Recognition of the toxin RelE by a designed antibody Fv

The starting design was an antibody Fv set against the addiction module toxin RelE, covering a stretch of strands and the neighbouring loops and helices.

Target: MRVEYDPDFLKQLKKLDVRIRNRFKKVIIIFSKDPNNSVLNNHKLKDEWVGYRSIDVTNDYRAIYEEVKVGNETFAYFSAFGTHEELYSSIN

Starting design: VH: QVQLVQSGSELKKPGASVKVSCKASGYTESSYKINWVRQAPGQGLEWMGWIHVEEGVPTYAQGFTGRFVFSLDTSVSTAYLQISSLKAEDTAVYYCARKVYLYDRELGALVWTTVWGQGTTVTVSS VL: DIQMTQSPSTLSASVGDRVTITCRASQSIRSYLAWYQQKPGKAPKLLIYKASSLQSGVPSRFSGSGSGTEFTLTISSLQPDDFATYYCQQDYRGRYTFGQGTKLEIK

Modelled complex:
């Protein structure tokens, strides 16, 4: 699975503690080899996030992506990074 | 290369129904959203909602949850907008639109554009 | 839903002028803003996405800036082909809202 990042995703990641950034680096290696690895808790999202997927980075931090096809390649395009509350609380 | 081609203009009486089609051609992804946008004569663009092609799930903007139905026929790569109980205020151009991703080799990154149908004029008059 | 307010509603300008159109969101949309150009009888054309990213094939005289709640579209030296209606559109979290539009007319 080829990975691409929205600049806003990278900006959010840069603001975080080095421990969380290092955890993401480990998670993305697992994701690139097998996006269905159970440790990722990779699942489809609902409501306004329909068409997006979530993977767990820490107990609380999530990375949000969509699958994008360009030509014969499929990309995982990561566009949002944050805690569960940060990503979903504004839905109310 | 992706194109959206809409059905032709419609002239209807109040109380009738109309079904506008939006056919995708070119290289089509299995997972994308078709947006519907209304523009009444002399007015601005108004987002009506979208339907997710793979999931088949519609989302409607506020004010479009009643007489407006989005649907799909994936066997012919076509999305539909159906408007029931037509009113004079439904007179408008109706557009379908979608996001299309491209790989920009110069940036080394994904970028995107939007592709729009040509629009379908629906006229509702007595 | 997030409300988008454009100003001005109408702008009169001459060829060669620098023009600026402003769009304000009712809450932060980070950089999830697009600018569209529309000419009579035609579908909208994407000019700028993600507040400042210029779409391929769009002349470099167009530029966008801003983040959070306030955004601008600038045309550095107005050309005859630029007389049109311009819309901002927020794309924050899957529900879209258009600004009411700005009509750019020949002075």
């Amino acid at each position: 699975m080829r990975v691409e990042y929205d600049p806003d995703f990278l900006k959010q990641l840069k603001k975080l503690d080095v421990r969380i950034r290092n955890r993401f680096k480990k998670v993305i290696i697992i994701f690139s080899k097998d996006p269905n690895n159970s440790v990722l808790n990779n699942h489809k999202l609902k409501d306004e996030w329909v068409g997006y997927r979530s993977i767990d980075v820490t107990n609380d931090y999530r990375a949000i992506y969509e699958e994008v096809k360009v030509g014969n390649e499929t990309f995982a395009y990561f566009s949002a990074f944050g805690t569960h509350e940060e990503l979903y609380s504004s839905i109310n | 290369q992706v194109q959206l081609v809409q059905s032709g203009s419609e002239l209807k009486k109040p109380g009738a129904s109309v079904k506008v089609s939006c056919k995708a051609s070119g290289y089509t992804e299995s997972s994308y959203k078709i947006n519907w946008v209304r523009q009444a004569p002399g007015q601005g663009l108004e987002w009506m909602g979208w339907i997710h092609v793979e999931e088949g799930v519609p989302t409607y903007a506020q004010g479009f949850t009643g007489r407006f139905v989005f649907s799909l026929d994936t066997s012919v790569s076509t999305a539909y907008l159906q408007i029931s109980s037509l009113k004079a205020e439904d007179t408008a151009v109706y557009y379908c639109a979608r996001k299309v991703y491209l790989y920009d080799r110069e940036l080394g990154a994904l970028v995107w554009t939007t592709v729009w149908g040509q629009g379908t004029t629906v006229t509702v008059s007595s | 839903d997030i409300q988008m307010t454009q100003s001005p509603s109408t702008l009169s300008a001459s060829v060669g002028d620098r023009v600026t159109i402003t769009c304000r969101a009712s809450q932060s949309i980070r950089s999830y803003l697009a600018w569209y150009q529309q000419k009579p009888g035609k579908a909208p054309k994407l000019l700028i996405y993600k507040a400042s990213s210029l779409q391929s094939g769009v002349p470099s005289r167009f530029s966008g800036s801003g983040s959070g709640t306030e955004f601008t579209l600038t045309i550095s030296s107005l050309q005859p082909d630029d007389f049109a209606t311009y819309y901002c559109q927020q794309d924050y979290r899957g529900r879209y809202t258009f600004g009411q539009g700005t009509k750019l007319e020949i002075k």

Every structure and every judgement of binding here was computed rather than measured. Numbering is sequential along each chain; H: and L: mark the binder's heavy and light chains, and unprefixed residues belong to the target.

CDR-H3 lay on the strands, with H:Tyr101 against Glu66, Val68 and Tyr77, and H:Leu110 against Glu4, Phe75 and Tyr77. CDR-H2 met the loop around Val50. The light chain reached Asp6 and Asp8 and, through L:Arg93, the target's C-terminal end. Each candidate was made from the best design so far, called the parent, and compared with it.

With L:Gln55Ala in CDR-L2, predicted binding improved, and this candidate became the parent. Neither side chain held a steady target contact. Elsewhere L:Tyr92 gained packing against Ile91 while heavy-chain packing on Lys44 and Lys69 lapsed, leaving no clear explanation.

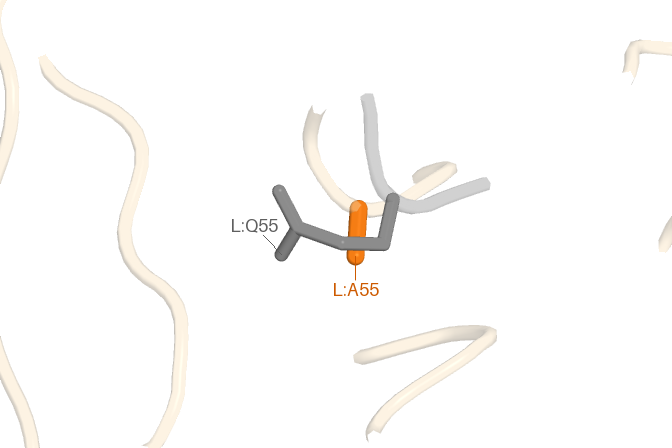
L:Gln55Ala, old side chain gray and new orange, with no target residue (blue in other close-ups) near enough to draw. Dashes in these pictures mark polar contacts in a single prediction; the text goes by what most predictions agree on, which may be fewer bonds.

Weaker binding was computed for L:Arg93Tyr in CDR-L3. Arginine had formed a salt bridge with Glu48, hydrogen-bonded to the backbone of Leu87 and Ser89, and rested against Ile91. Tyrosine lay against Trp49 and Ala80 instead, apparently a poor exchange for a charged group with several hydrogen-bond donors.

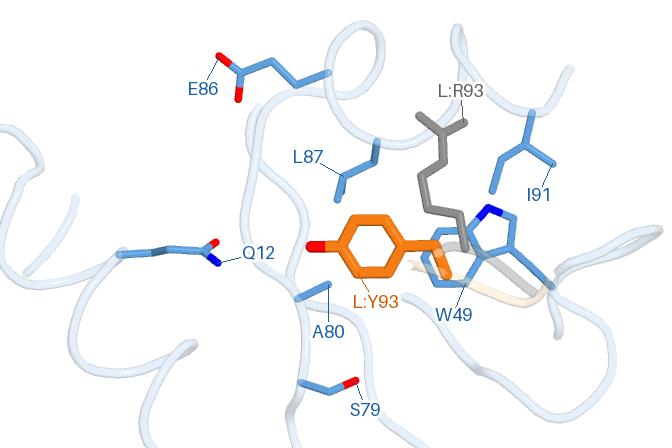
L:Arg93Tyr with target Trp49, Ala80, Leu87 and Ile91.

H:Tyr101Ser in CDR-H3 was a predicted setback. Tyrosine had hydrogen-bonded to Glu66 and packed against it and Val68. Serine only grazed Val68 and Val70, its hydroxyl probably too close to the backbone to reach Glu66.

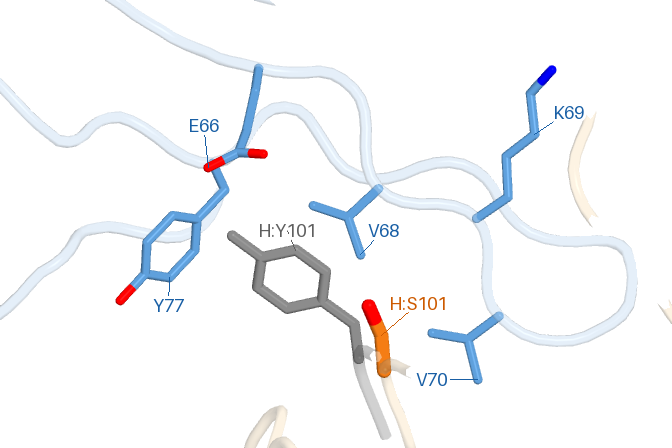
H:Tyr101Ser with target Glu66, Val68 and Val70.

The modelled outcome of H:Tyr101Arg was a large loss. Although arginine might in principle pair with the tyrosine's partner Glu66, the complex could not be modelled reliably, so no contacts explained the result.

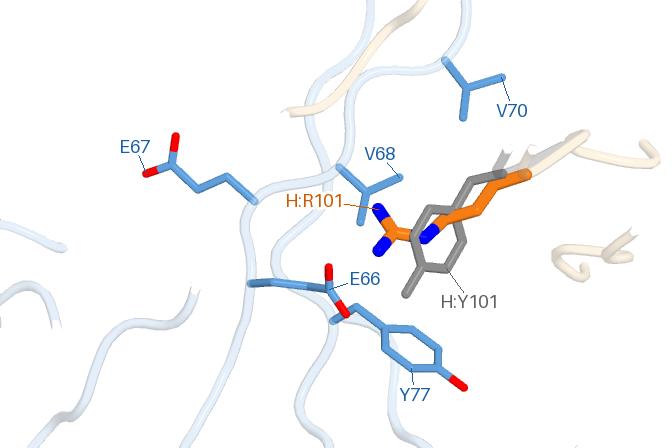
H:Tyr101Arg laid onto the parent's pose, with target Glu66, Val68 and Tyr77.

With H:Leu110Gln in CDR-H3, computed binding appeared diminished. Leucine had covered Glu4, Val68, Phe75 and Tyr77. Glutamine lost Val68, although its backbone bonded to Tyr77. A polar amide probably suited this largely hydrophobic patch less well.

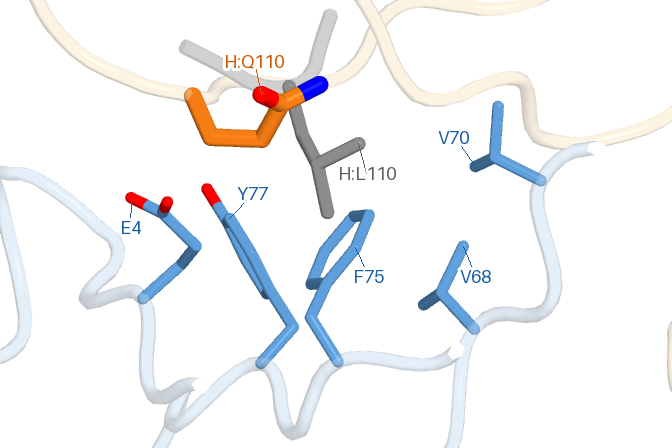
H:Leu110Gln with target Glu4, Val68, Phe75 and Tyr77.

With L:Arg93Ile, predicted binding worsened. Isoleucine leaned on Trp49 but could supply neither the Glu48 salt bridge nor the hydrogen bonds to the C-terminal backbone. As with tyrosine, packing seemed unable to replace them.

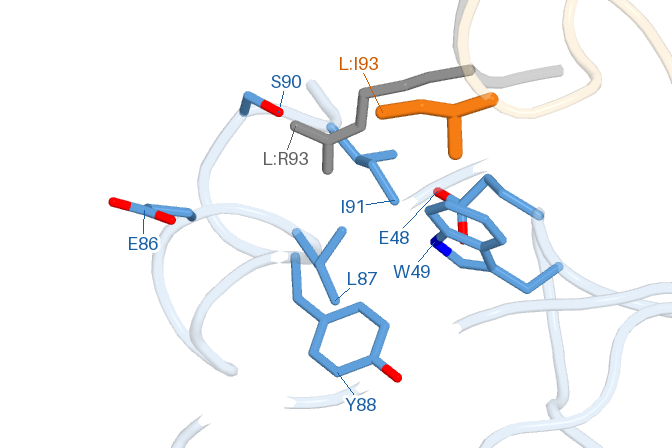
L:Arg93Ile with target Glu48, Trp49, Leu87 and Ile91.

Computation gave weaker binding for H:Leu110Arg. Arginine kept most of leucine's neighbours and formed a salt bridge with Glu4, but it lost Val68 and approached the like-charged Arg2, and the pose shifted. These costs plausibly outweighed the new ion pair.

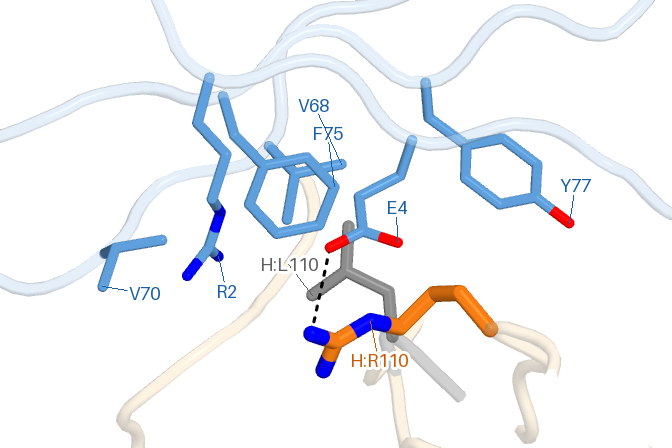
H:Leu110Arg with target Arg2, Glu4, Phe75 and Tyr77.

H:Tyr101Leu was a setback in the model. Leucine packed against Val68 and Tyr77 but gave up both the hydrogen bond and the packing with Glu66, suggesting that hydrophobic bulk alone was insufficient here.

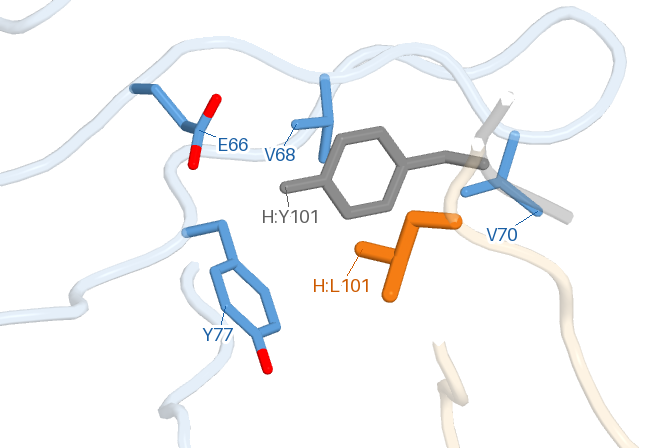
H:Tyr101Leu with target Glu66, Val68 and Tyr77.

For H:Lys33Gly in CDR-H1, the predicted outcome was a large loss of binding. In the parent, lysine only brushed Glu48, Val50 and Tyr52, and glycine made no lasting contact. So small a difference hardly explained the result; lost charge or a more flexible backbone may have contributed.

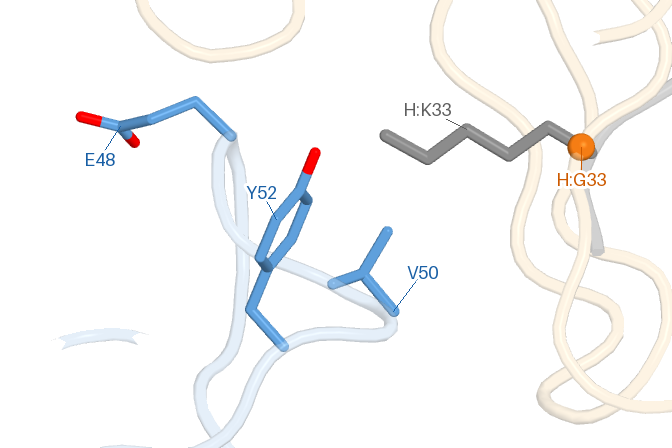
H:Lys33Gly with target Glu48, Val50 and Tyr52.

In the presence of H:Lys33Arg, modelled binding appeared enhanced. Where lysine had skimmed the loop, arginine hydrogen-bonded to the backbone of Glu48 and Val50, presumably because its broad guanidinium could span both carbonyls. L:Ser31 also gained a hydrogen bond to Asp8. The replacement joined L:Gln55Ala in the parent.

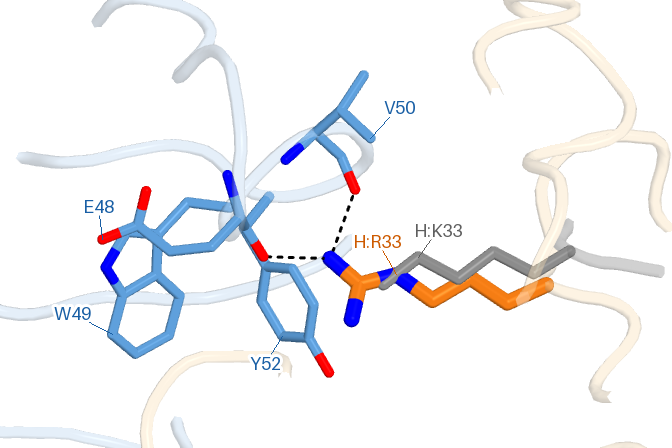
H:Lys33Arg with target Glu48, Trp49, Val50 and Tyr52.

With H:Glu29Phe, H:Tyr103Arg and H:Leu110Phe together, predicted binding worsened sharply. In CDR-H1, H:Phe29 lost glutamate's faint contact with Lys69. In CDR-H3, H:Arg103 replaced glancing contacts with salt bridges to Glu4 and Glu73 but lay near Arg2, while H:Phe110 retained Phe75 and Tyr77 but lost Val68 and Val70. No single replacement could be blamed.

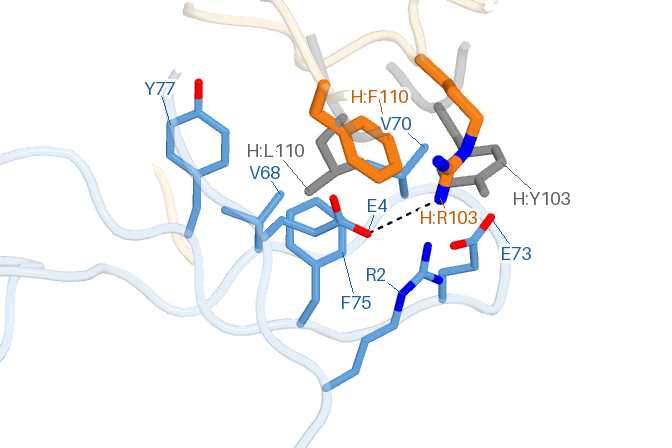
H:Leu110Phe and H:Tyr103Arg with target Arg2, Glu4, Glu73, Phe75 and Tyr77.

Much weaker binding was computed for H:Glu55Lys, H:Leu110Thr and L:Lys50Arg combined. In CDR-H2, H:Lys55 turned a salt bridge with Lys44 into a meeting of like charges. H:Thr110 hydrogen-bonded to Glu4 but left Val68, Val70 and Phe75. In CDR-L2, L:Arg50 kept the Asp6 salt bridge yet approached Lys11. The pose shifted and H:Arg33 lost its hydrogen bonds. Repulsion and reduced packing may both have contributed.

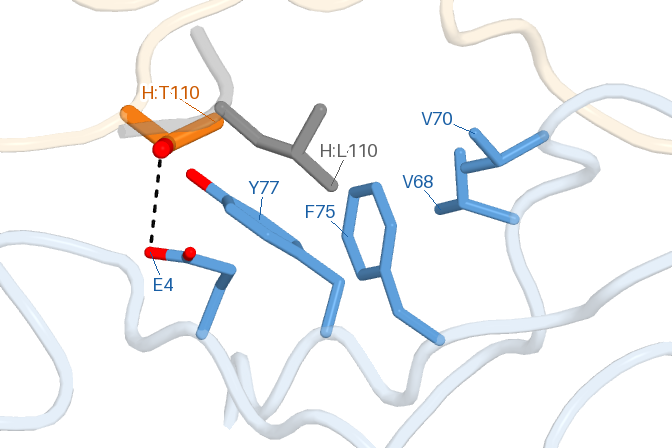
H:Leu110Thr with target Glu4, Val68, Val70, Phe75 and Tyr77.

H:Leu102Ser in CDR-H3 was predicted to be a severe setback. Neither residue steadily touched the target, but the binder shifted, parting H:Arg33 from Glu48 and Val50, and H:His52 from Val50. Leucine may have supported the loop's shape in this parent.

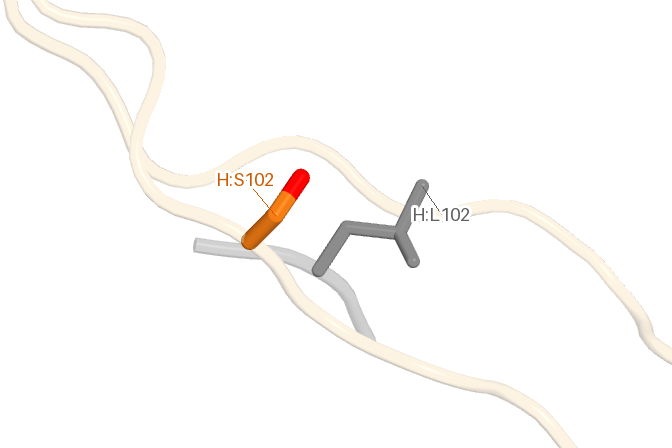
H:Leu102Ser, with no target residue near enough to draw.

The computed outcome of H:Glu29Gln, L:Arg30Asn and L:Tyr92Phe together was a loss. In a shifted pose, H:Gln29 left Lys69 to bond with Arg2 and lie against Val70 and Phe75. In CDR-L1, L:Asn30 lacked arginine's hydrogen bonds to Gln12 and the Phe81 backbone, and in CDR-L3, L:Phe92 lost Ile91. The H:Arg33 bonds also broke. The new contacts apparently did not compensate, though the individual effects were inseparable.

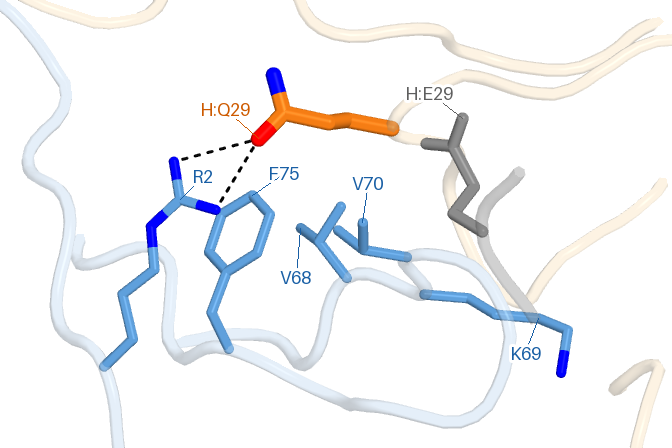
H:Glu29Gln, the parent laid onto the new pose, with target Arg2, Lys69, Val70 and Phe75.

With L:Gly94Ala in CDR-L3, predicted binding appeared greatly diminished. Glycine had just reached Glu48, whereas alanine packed against Tyr52. The pose moved, and H:Arg33 lost its bond to Glu48 while H:His52 and H:Glu55 came off Val50. There was perhaps no room for even a methyl group.

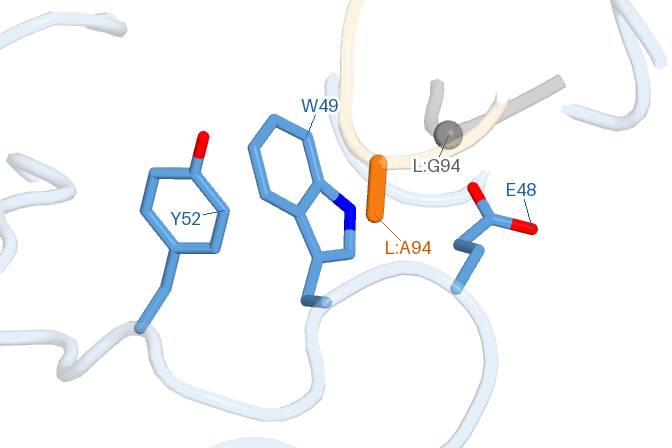
L:Gly94Ala with target Glu48, Trp49 and Tyr52.

With H:Ser31Asn, H:Glu54Gly and H:Ala109Arg together, predicted binding improved. In CDR-H1, where serine had only grazed Gly51, H:Asn31 hydrogen-bonded to the backbone of Gly51 and Glu67, linking loop and strand. Neither H:Glu54 nor H:Gly54 in CDR-H2 held a steady contact. In CDR-H3, H:Arg109 traded alanine's slight touch on Glu4 for packing against Pro7. H:Glu29 also engaged Lys69. The asparagine's bonds were a plausible cause but were never tested alone, and all three replacements entered the parent.

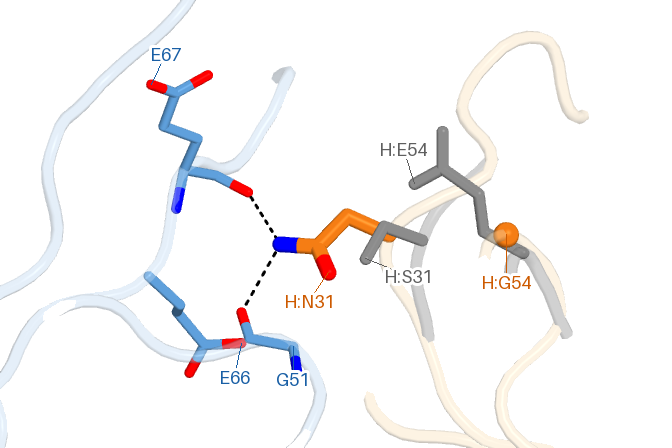
H:Ser31Asn and H:Glu54Gly with target Gly51, Glu66 and Glu67.

Weaker binding was computed for H:Tyr101Glu. Glutamate kept Val68 but lost Tyr77, and it put a negative charge beside Glu66 where tyrosine had made a hydrogen bond, probably adding repulsion to the loss of the ring.

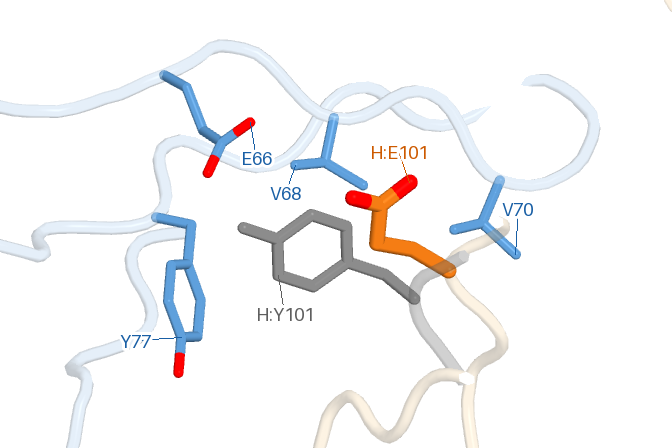
H:Tyr101Glu with target Glu66, Val68 and Tyr77.

H:Leu102Ser, repeated in the newer parent, was predicted to make little difference and was not kept. Serine brushed Val70 where leucine had no steady contact, and H:Glu29 released Lys69. The contrast with the earlier result suggested that this position's importance depended on the surrounding sequence.

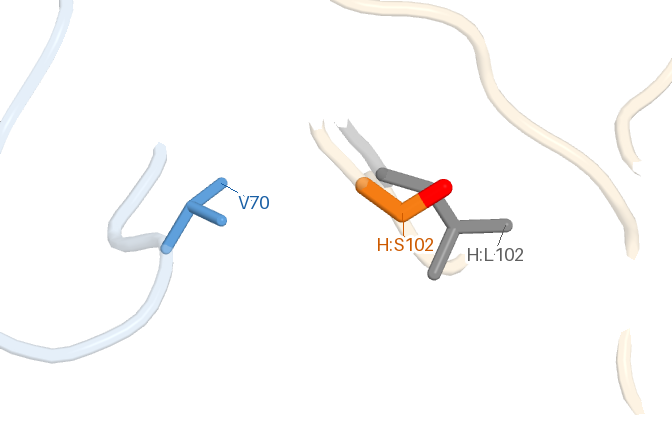
H:Leu102Ser with target Val70.

The best design carried L:Gln55Ala, H:Lys33Arg, H:Ser31Asn, H:Glu54Gly and H:Ala109Arg. It was predicted to bind far better than the start, with a confidently modelled interface.

Final design: VH: QVQLVQSGSELKKPGASVKVSCKASGYTESNYRINWVRQAPGQGLEWMGWIHVGEGVPTYAQGFTGRFVFSLDTSVSTAYLQISSLKAEDTAVYYCARKVYLYDRELGRLVWTTVWGQGTTVTVSS VL: DIQMTQSPSTLSASVGDRVTITCRASQSIRSYLAWYQQKPGKAPKLLIYKASSLASGVPSRFSGSGSGTEFTLTISSLQPDDFATYYCQQDYRGRYTFGQGTKLEIK

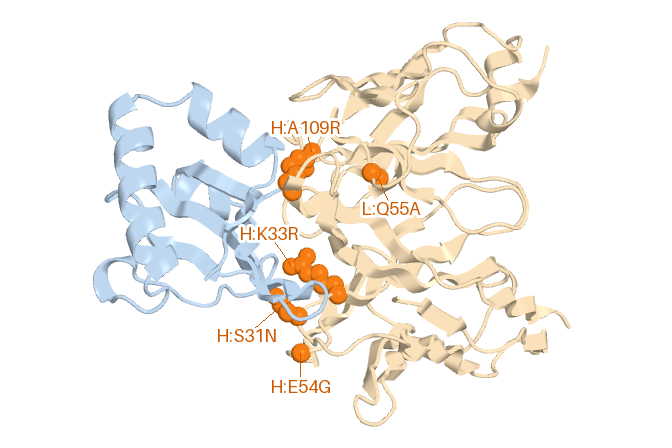
The final complex, target pale blue and binder pale orange, with side chains that differ from the start as orange spheres.

On the target's strands, the predictions favored H:Tyr101, which combined ring packing with a hydrogen bond to Glu66, and the aliphatic H:Leu110 over Phe75 and Tyr77. At exposed backbone they favored hydrogen-bond donors: H:Arg33 at Glu48 and Val50, L:Arg93 between the Glu48 side chain and the C-terminal end, and, less certainly, H:Asn31. They disfavored small, aliphatic or charged substitutes for H:Tyr101, polar ones for H:Leu110, uncharged bulk in place of L:Arg93, removal of the side chain at heavy position 33, and enlargement of L:Gly94. Positive charge near Arg2, Lys11 or Lys44 accompanied predicted losses, as did every shift that pulled the heavy chain from the Val50 loop.